User: The target is a DUF3658 domain-containing protein from Nitrobacter: MITEANLQLEPHDDLNRIILSFVRSDWRKVAFVVGSVLHWYEDRQIKMDDQEIMKKILALIDTKKIESQGDILDWKRSEVRVVQSDS
The starting binder is a nanobody: QVQLQESGGGLVQTGGSLRLSCKASGRDFEDYSMAWSRQAPGKQREFVASIQAFLGFKYYSGSVKGRFTVSRDNAKETVYLQMNDLKPEDSAVYYCAAKEGFGGMRDLEKFTYWGRGTQVTVSS

Modelled complex:
């Protein structure tokens, strides 16, 4: 089976997309999102810093791609979800 | 401050099994990612296995995958390393380590708390 030479995704260039793949319409703990993203990179043996992930989550919140509740710096007691986009 | 104390090391025959324990004392054990490393005489410290805080994802070096299993019991504040099918090259001092957070699970330089180690010797 021959696949995949056609699309070369750089892991750090795709961080927003990978974060968003773990955020859904239901509220999810920030710890779940951060831990799942870190696992995605660790499983591929690519270094990733949880602070880099958190910077991107904060930027996604600031640009209203996702929304949060709770103290965002307390990852076990804060949550994120996709912004509800009904217009 | 986290303090770590390993136990369960000893002498075992090739093909045998051992279970290492690492008792943590401190606060909020469940928030720590835990790792096992080992160091044989004259060699650099080597990553063996780790278990992520909170979600519990497990990671292994290639040399132990399929033979060793890392686990944790948050109620007992203890991490374990089950070592099966032991080989002479597994002989080393095994160290338990801890860090806050979820990343760098194979990067021992990210682990800030270390135990004093337990000797494992595998005879031919």
């Amino acid at each position: 089976m021959i696949t995949e030479a056609n699309l070369q995704l750089e892991p750090h260039d795709d961080l927003n997309r990978i974060i968003l793949s773990f955020v859904r319409s239901d509220w999810r703990k920030v710890a779940f999102v951060v831990g799942s993203v870190l696992h995605w990179y660790e499983d591929r043996q690519i270094k990733m810093d949880d602070q880099e992930i958190m910077k991107k989550i904060l930027a996604l919140i600031d640009t209203k791609k996702i929304e949060s509740q709770g103290d965002i710096l307390d990852w076990k007691r804060s949550e994120v979800r996709v912004v509800q986009s009904d217009s | 401050q986290v303090q770590l104390q390993e136990s369960g090391g000893g002498l075992v025959q090739t093909g045998g099994s051992l279970r290492l324990s690492c008792k943590a004392s401190g606060r909020d054990f469940e928030d720590y990612s835990m790792a096992w490393s080992r160091q044989a005489p004259g060699k650099q410290r080597e990553f063996v296995a780790s278990i992520q805080a909170f979600l519990g994802f497990k990671y292994y070096s290639g040399s132990v995958k399929g033979r060793f299993t890392v686990s944790r019991d948050n109620a007992k504040e203890t991490v374990y390393l089950q070592m099966n099918d032991l080989k002479p090259e597994d002989s080393a001092v095994y160290y338990c380590a801890a860090k806050e957070g979820f990343g760098g699970m194979r990067d021992l330089e990210k682990f800030t708390y270390w135990g004093r180690g337990t000797q494992v010797t595998v005879s031919s």
Where do they meet?

Expert: All structures and outcomes here are computed predictions, not measurements. Numbering is sequential along each chain, not an antibody scheme.

The binder's CDR2 loop lies along a target helix bearing Ala31, Phe32, Gly35, His39 and Glu42. CDR3 covers a largely nonpolar patch around target Val34, Leu38 and Trp75, and forms salt bridges with target Glu42 and Lys47. In CDR1, Glu30 and Asp31 pair with target Lys76.

User: The first trial is Asp107→Gln in the binder. Should I worry about binding?

Expert: No, predicted binding is about the same. This CDR3 residue loses its salt bridge to target Lys47, and binder Glu30 loses its own to target Lys76, suggesting neither is essential. The starting design remains the parent sequence, the one each trial builds on and is compared with.

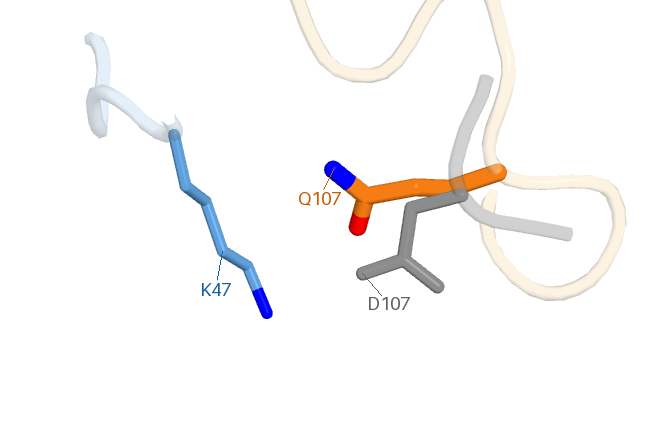
Asp107→Gln beside target Lys47, with the old side chain gray, the new one orange and target residues blue. Each close-up shows one of several predicted models, with close polar atoms joined by dashes; the text counts only contacts that most of the models share.

User: What does Phe57→Tyr + Phe102→Met do to the modelled strength of the complex?

Expert: It strengthens it in the prediction. In CDR2, Tyr57 keeps a ring against target His39. In CDR3, Met102 covers target Ala31, Val34, Gly35 and Trp75 as phenylalanine does, but not Leu38. Binder Glu30 loses its salt bridge. Flexible methionine may fit the patch more easily, though either replacement could be responsible. Both enter the parent sequence.

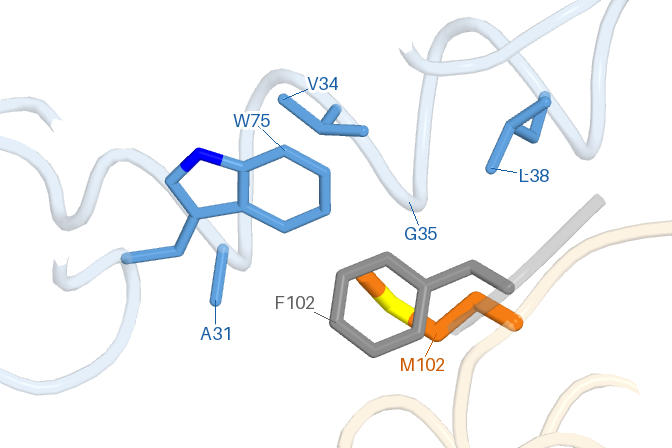
Phe102→Met among target Ala31, Val34, Gly35, Leu38 and Trp75.

User: Quick check on Gln52→Met: gain, loss, or wash?

Expert: A predicted gain. This CDR2 position trades a hydrogen bond to the backbone of target Gly35 for packing against it. Glycine leaves the helix surface open, which plausibly suits a nonpolar neighbor. Binder Arg106 loses its hydrogen bond to the backbone of target Glu42, but Met52 is carried forward.

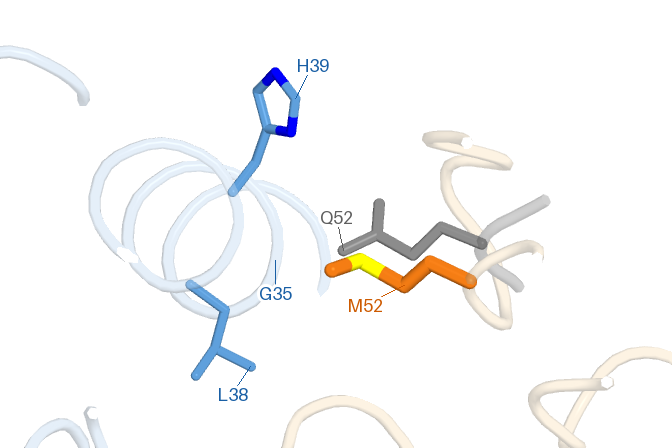
Gln52→Met near target Gly35, Leu38 and His39.

User: Lys99→Arg + Asp107→Gln would impair recognition of the target. True?

Expert: Not true; predicted recognition stays about steady. In CDR3, Arg99 forms a salt bridge with target Asp50, where lysine has no lasting contact, while Gln107 gives up the bridge to target Lys47. These may cancel, or both may matter little. Neither is kept.

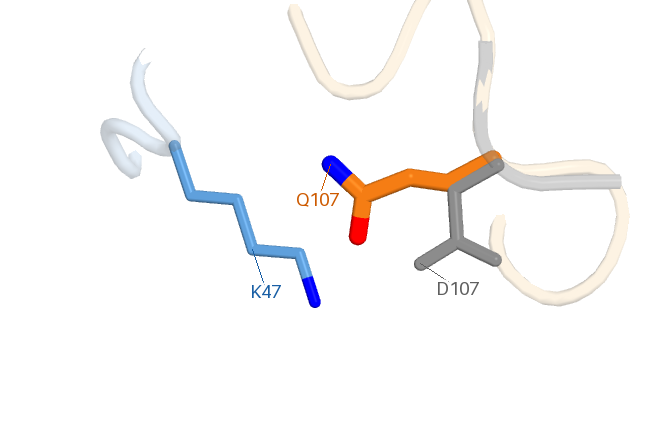
Asp107→Gln next to target Lys47.

User: Does Phe54→Glu + Met105→Asn make this a better binder?

Expert: No, a worse one, as modelled. In CDR2, Glu54 still lies against target Lys76 and adds a salt bridge, but CDR3's Asn105 loses methionine's packing on target Glu42. The new charge pair apparently cannot make up for removing two nonpolar side chains. The parent sequence stands.

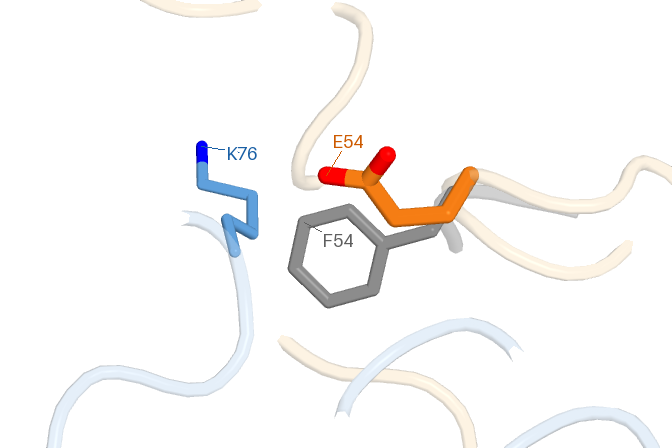
Phe54→Glu beside target Lys76.

User: Might Asp107→Gln alone wreck binding in the current parent sequence?

Expert: No, it is predicted to leave binding about unchanged. Binder Gln107 rests against target Lys47 in place of the salt bridge, and is not adopted. This suggests that Arg99 also adds little in the earlier pairing.

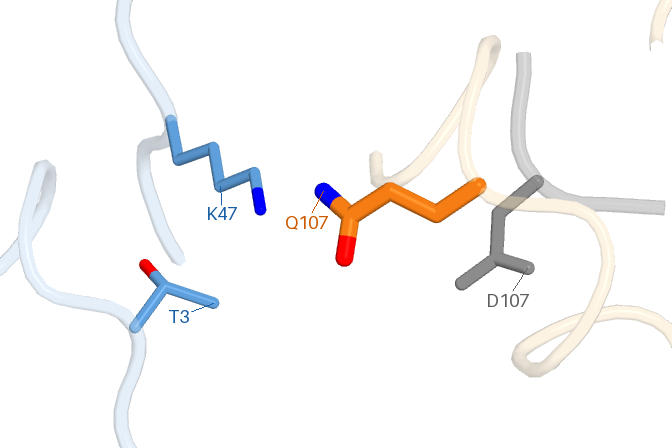
Asp107→Gln with target Thr3 and Lys47.

User: How does Met102→Val + Met105→Lys affect the complex?

Expert: It is predicted to weaken it greatly. No reliable pose emerges, so the new contacts are unknown. Short, branched valine may not reach across target Val34 and Trp75 as methionine does, and lysine may be a poor substitute against target Glu42 despite its complementary charge. Both are dropped.

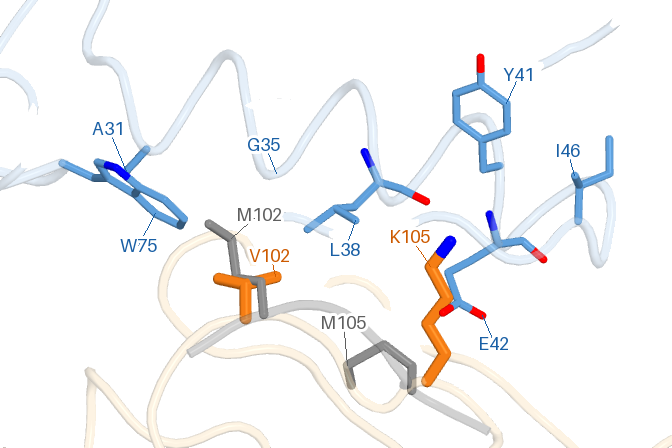
Met102→Val + Met105→Lys laid onto the parent's pose, near target Gly35, Leu38, Glu42 and Trp75.

User: Phe54→Gln + Tyr57→Leu: gain, loss, or wash?

Expert: A large predicted loss. In the parent sequence, these CDR2 rings lean on target Lys76 and His39 respectively. The variant cannot be placed confidently, so the value of their broad aromatic faces is only an inference. Both rings stay.

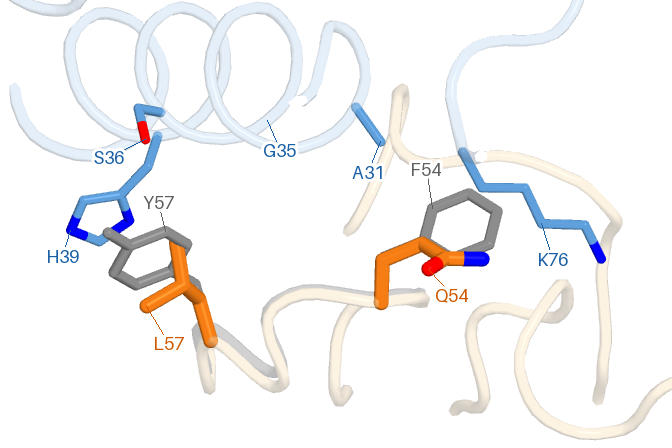
Phe54→Gln + Tyr57→Leu near target Ala31, His39 and Lys76.

User: Leu55→Tyr + Tyr57→His would impair recognition. True?

Expert: True, computed recognition is impaired. Binder Leu55 covers target Phe32 and Gly35, whereas tyrosine meets Ala31 and Phe32. Binder His57 retains contact with target His39, but binder Met52 shifts from target Gly35 to Leu38. The bulkier residue 55 may disturb CDR2's fit over the glycine. Neither replacement is retained.

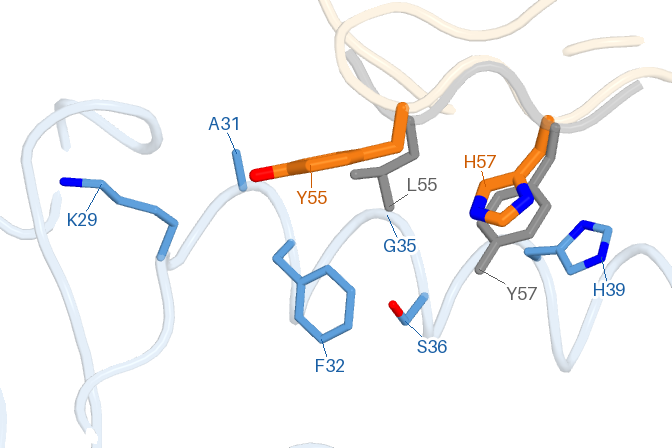
Leu55→Tyr + Tyr57→His along target Ala31, Phe32, Gly35 and His39.

User: Does Tyr57→Asp + Tyr59→Gln improve the binder?

Expert: No, it is predicted to be far worse. Both CDR2 tyrosines sit against target His39, and Tyr59 also hydrogen-bonds to it and contacts target Glu42. Smaller polar side chains probably cannot supply that cover, though there is no trustworthy pose to inspect. The tyrosines remain.

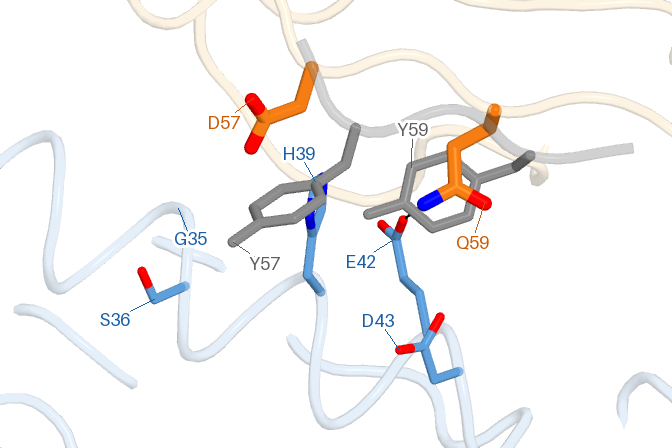
Tyr57→Asp + Tyr59→Gln near target His39, Glu42 and Asp43.

User: I'm worried Glu30→Asp + Leu55→Phe might wreck binding. Should I be?

Expert: Yes, binding is predicted to worsen sharply. Binder Glu30 only grazes target Lys76, and the shorter aspartate has no stable contact. Binder Phe55 keeps target Phe32 but exchanges Gly35 for Ala31, as tyrosine does, again hinting that a ring fits poorly. These modest shifts do not fully explain so large a drop. Both are discarded.

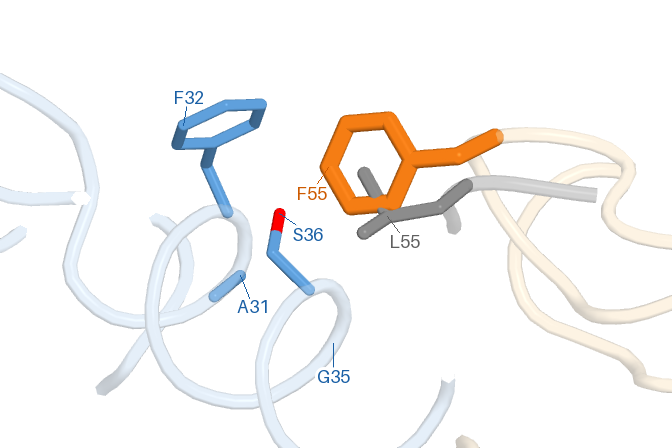
Leu55→Phe beside target Ala31, Phe32, Gly35 and Ser36.

User: What does Met102→Phe + Met105→Lys do to the complex?

Expert: It weakens it greatly in the prediction, leaving no dependable pose. Phenylalanine at binder position 102 fits the starting design, so suspicion falls mainly on lysine replacing the methionine against target Glu42, although that replacement is not isolated. The parent sequence is unchanged.

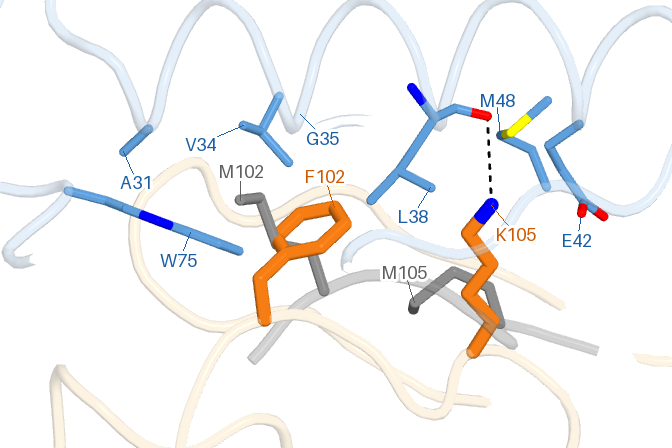
Met102→Phe + Met105→Lys among target Val34, Leu38, Glu42 and Trp75.

User: Is Tyr59→Thr + Gly103→Lys a gain, a loss, or a wash?

Expert: A predicted loss. In CDR3, Gly103 just brushes target Leu38, while lysine packs there and forms salt bridges with target Asp49 and Asp50. Binder Met52 and Tyr57 gain contacts too. But binder Thr59 loses the hydrogen bond to target His39 and scarcely reaches it or Glu42, which seems to outweigh those additions. Neither is kept.

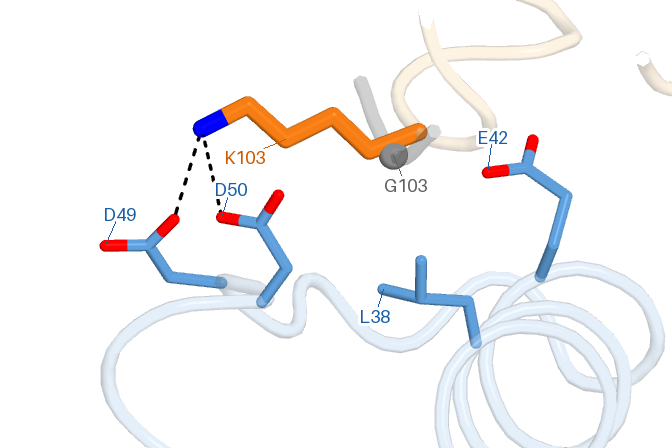
Gly103→Lys near target Leu38, Glu42, Asp49 and Asp50.

User: Phe54→Glu + Met102→Val would impair recognition. Is that true?

Expert: True, predicted recognition suffers badly, and the variant's placement is uncertain. It removes the ring beside target Lys76 and shortens the side chain facing target Trp75, so lost nonpolar packing is a plausible cause. Both are rejected.

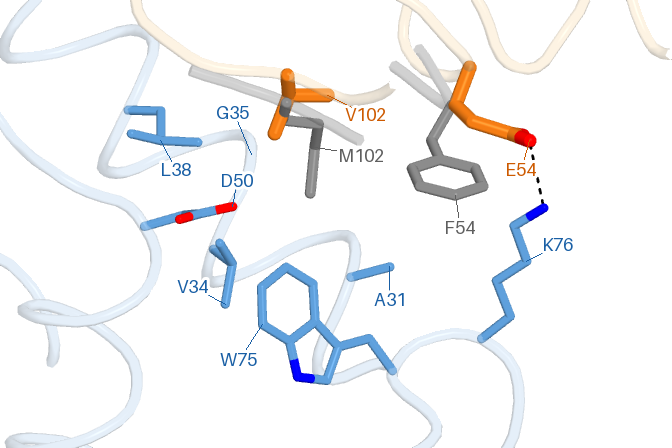
Phe54→Glu + Met102→Val near target Ala31, Val34, Trp75 and Lys76.

User: Does Tyr59→Thr + Met105→Glu make a better binder?

Expert: No, a far worse one by prediction. Binder Thr59 still touches target Glu42 but loses His39. Binder Glu105 lacks methionine's contact with target Glu42, perhaps because the two acids repel. The parent sequence holds.

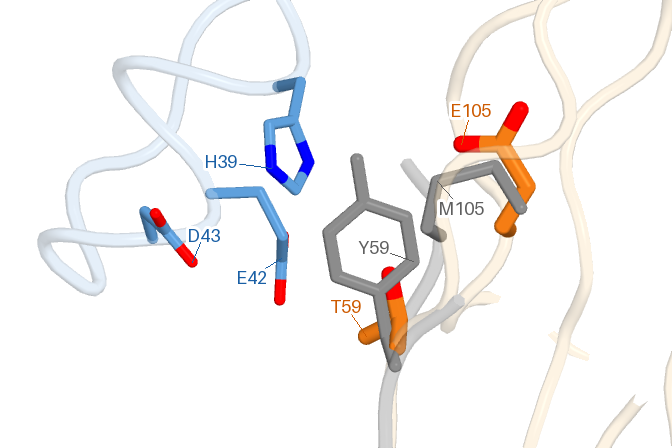
Tyr59→Thr + Met105→Glu beside target His39, Glu42 and Asp43.

User: Should I worry that Lys99→Arg + Gly103→Pro might wreck binding?

Expert: No, it is expected to enhance binding greatly. Binder Arg99 again adds a salt bridge to target Asp50. Where glycine skims only target Leu38, Pro103 also lightly touches target Glu42, Met48, Asp49 and Asp50. Binder Met52 gains target Leu38 and His39, and binder Glu30 regains its bridge to target Lys76, while binder Met102 loses target Ala31.

Since Arg99 brings no clear gain earlier, proline may be stiffening CDR3 in a useful shape, alone or together with arginine. Both join the parent sequence.

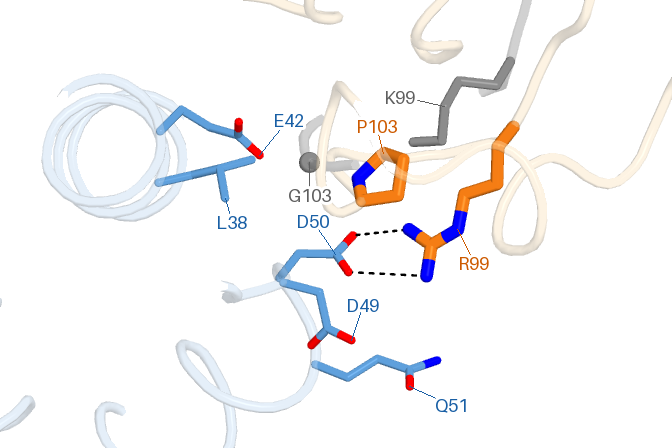
Lys99→Arg + Gly103→Pro near target Leu38, Glu42, Asp49, Asp50 and Gln51.

User: What does Tyr59→Lys do to the computed strength of the complex?

Expert: It is predicted to weaken it greatly. Binder Lys59 keeps the hydrogen bond to target His39 and the packing on Glu42, and adds a salt bridge to target Asp43. What disappears is packing against His39, so this single replacement suggests the ring itself matters. Tyr59 stays.

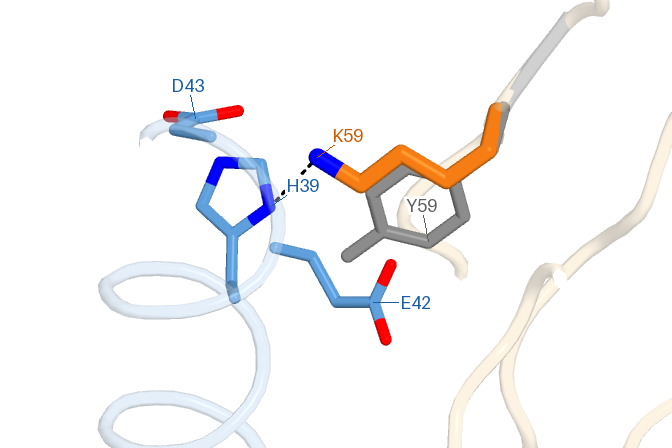
Tyr59→Lys beside target His39, Glu42 and Asp43.

User: Which design is best overall?

Expert: The one carrying Gln52→Met + Phe57→Tyr + Lys99→Arg + Phe102→Met + Gly103→Pro: QVQLQESGGGLVQTGGSLRLSCKASGRDFEDYSMAWSRQAPGKQREFVASIMAFLGYKYYSGSVKGRFTVSRDNAKETVYLQMNDLKPEDSAVYYCAAREGMPGMRDLEKFTYWGRGTQVTVSS

It is predicted to bind far better than the start, with a confidently modelled interface.

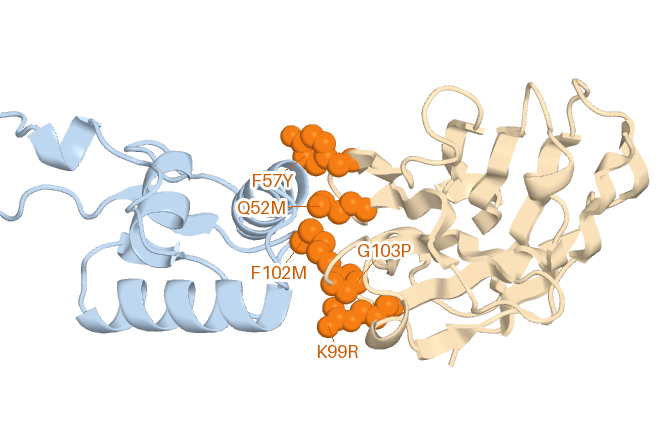
The whole final complex, with the target pale blue, the binder pale orange and side chains that differ from the start as orange spheres.

User: So what does this target want from a binder?

Expert: The predictions favor close, largely nonpolar cover of the target helix. In CDR2, that means Met52 and Leu55 over target Gly35, Phe54 against target Ala31 and Lys76, and tyrosines at 57 and 59 against target His39. The evidence is cleanest for Met52 and Tyr59, whose positions are changed alone.

In CDR3, they favor Met102 on the target's Val34 and Trp75 patch, Met105 and Arg106 at target Glu42, and rigid Pro103 together with Arg99, which pairs with target Asp50. The charge at binder position 107 appears dispensable.

Judging mostly from paired replacements, they disfavor rings at binder position 55, valine at 102, polar or charged residues at 54 and 105, and smaller residues at 57. They also disfavor giving up Tyr59, even for a new salt bridge.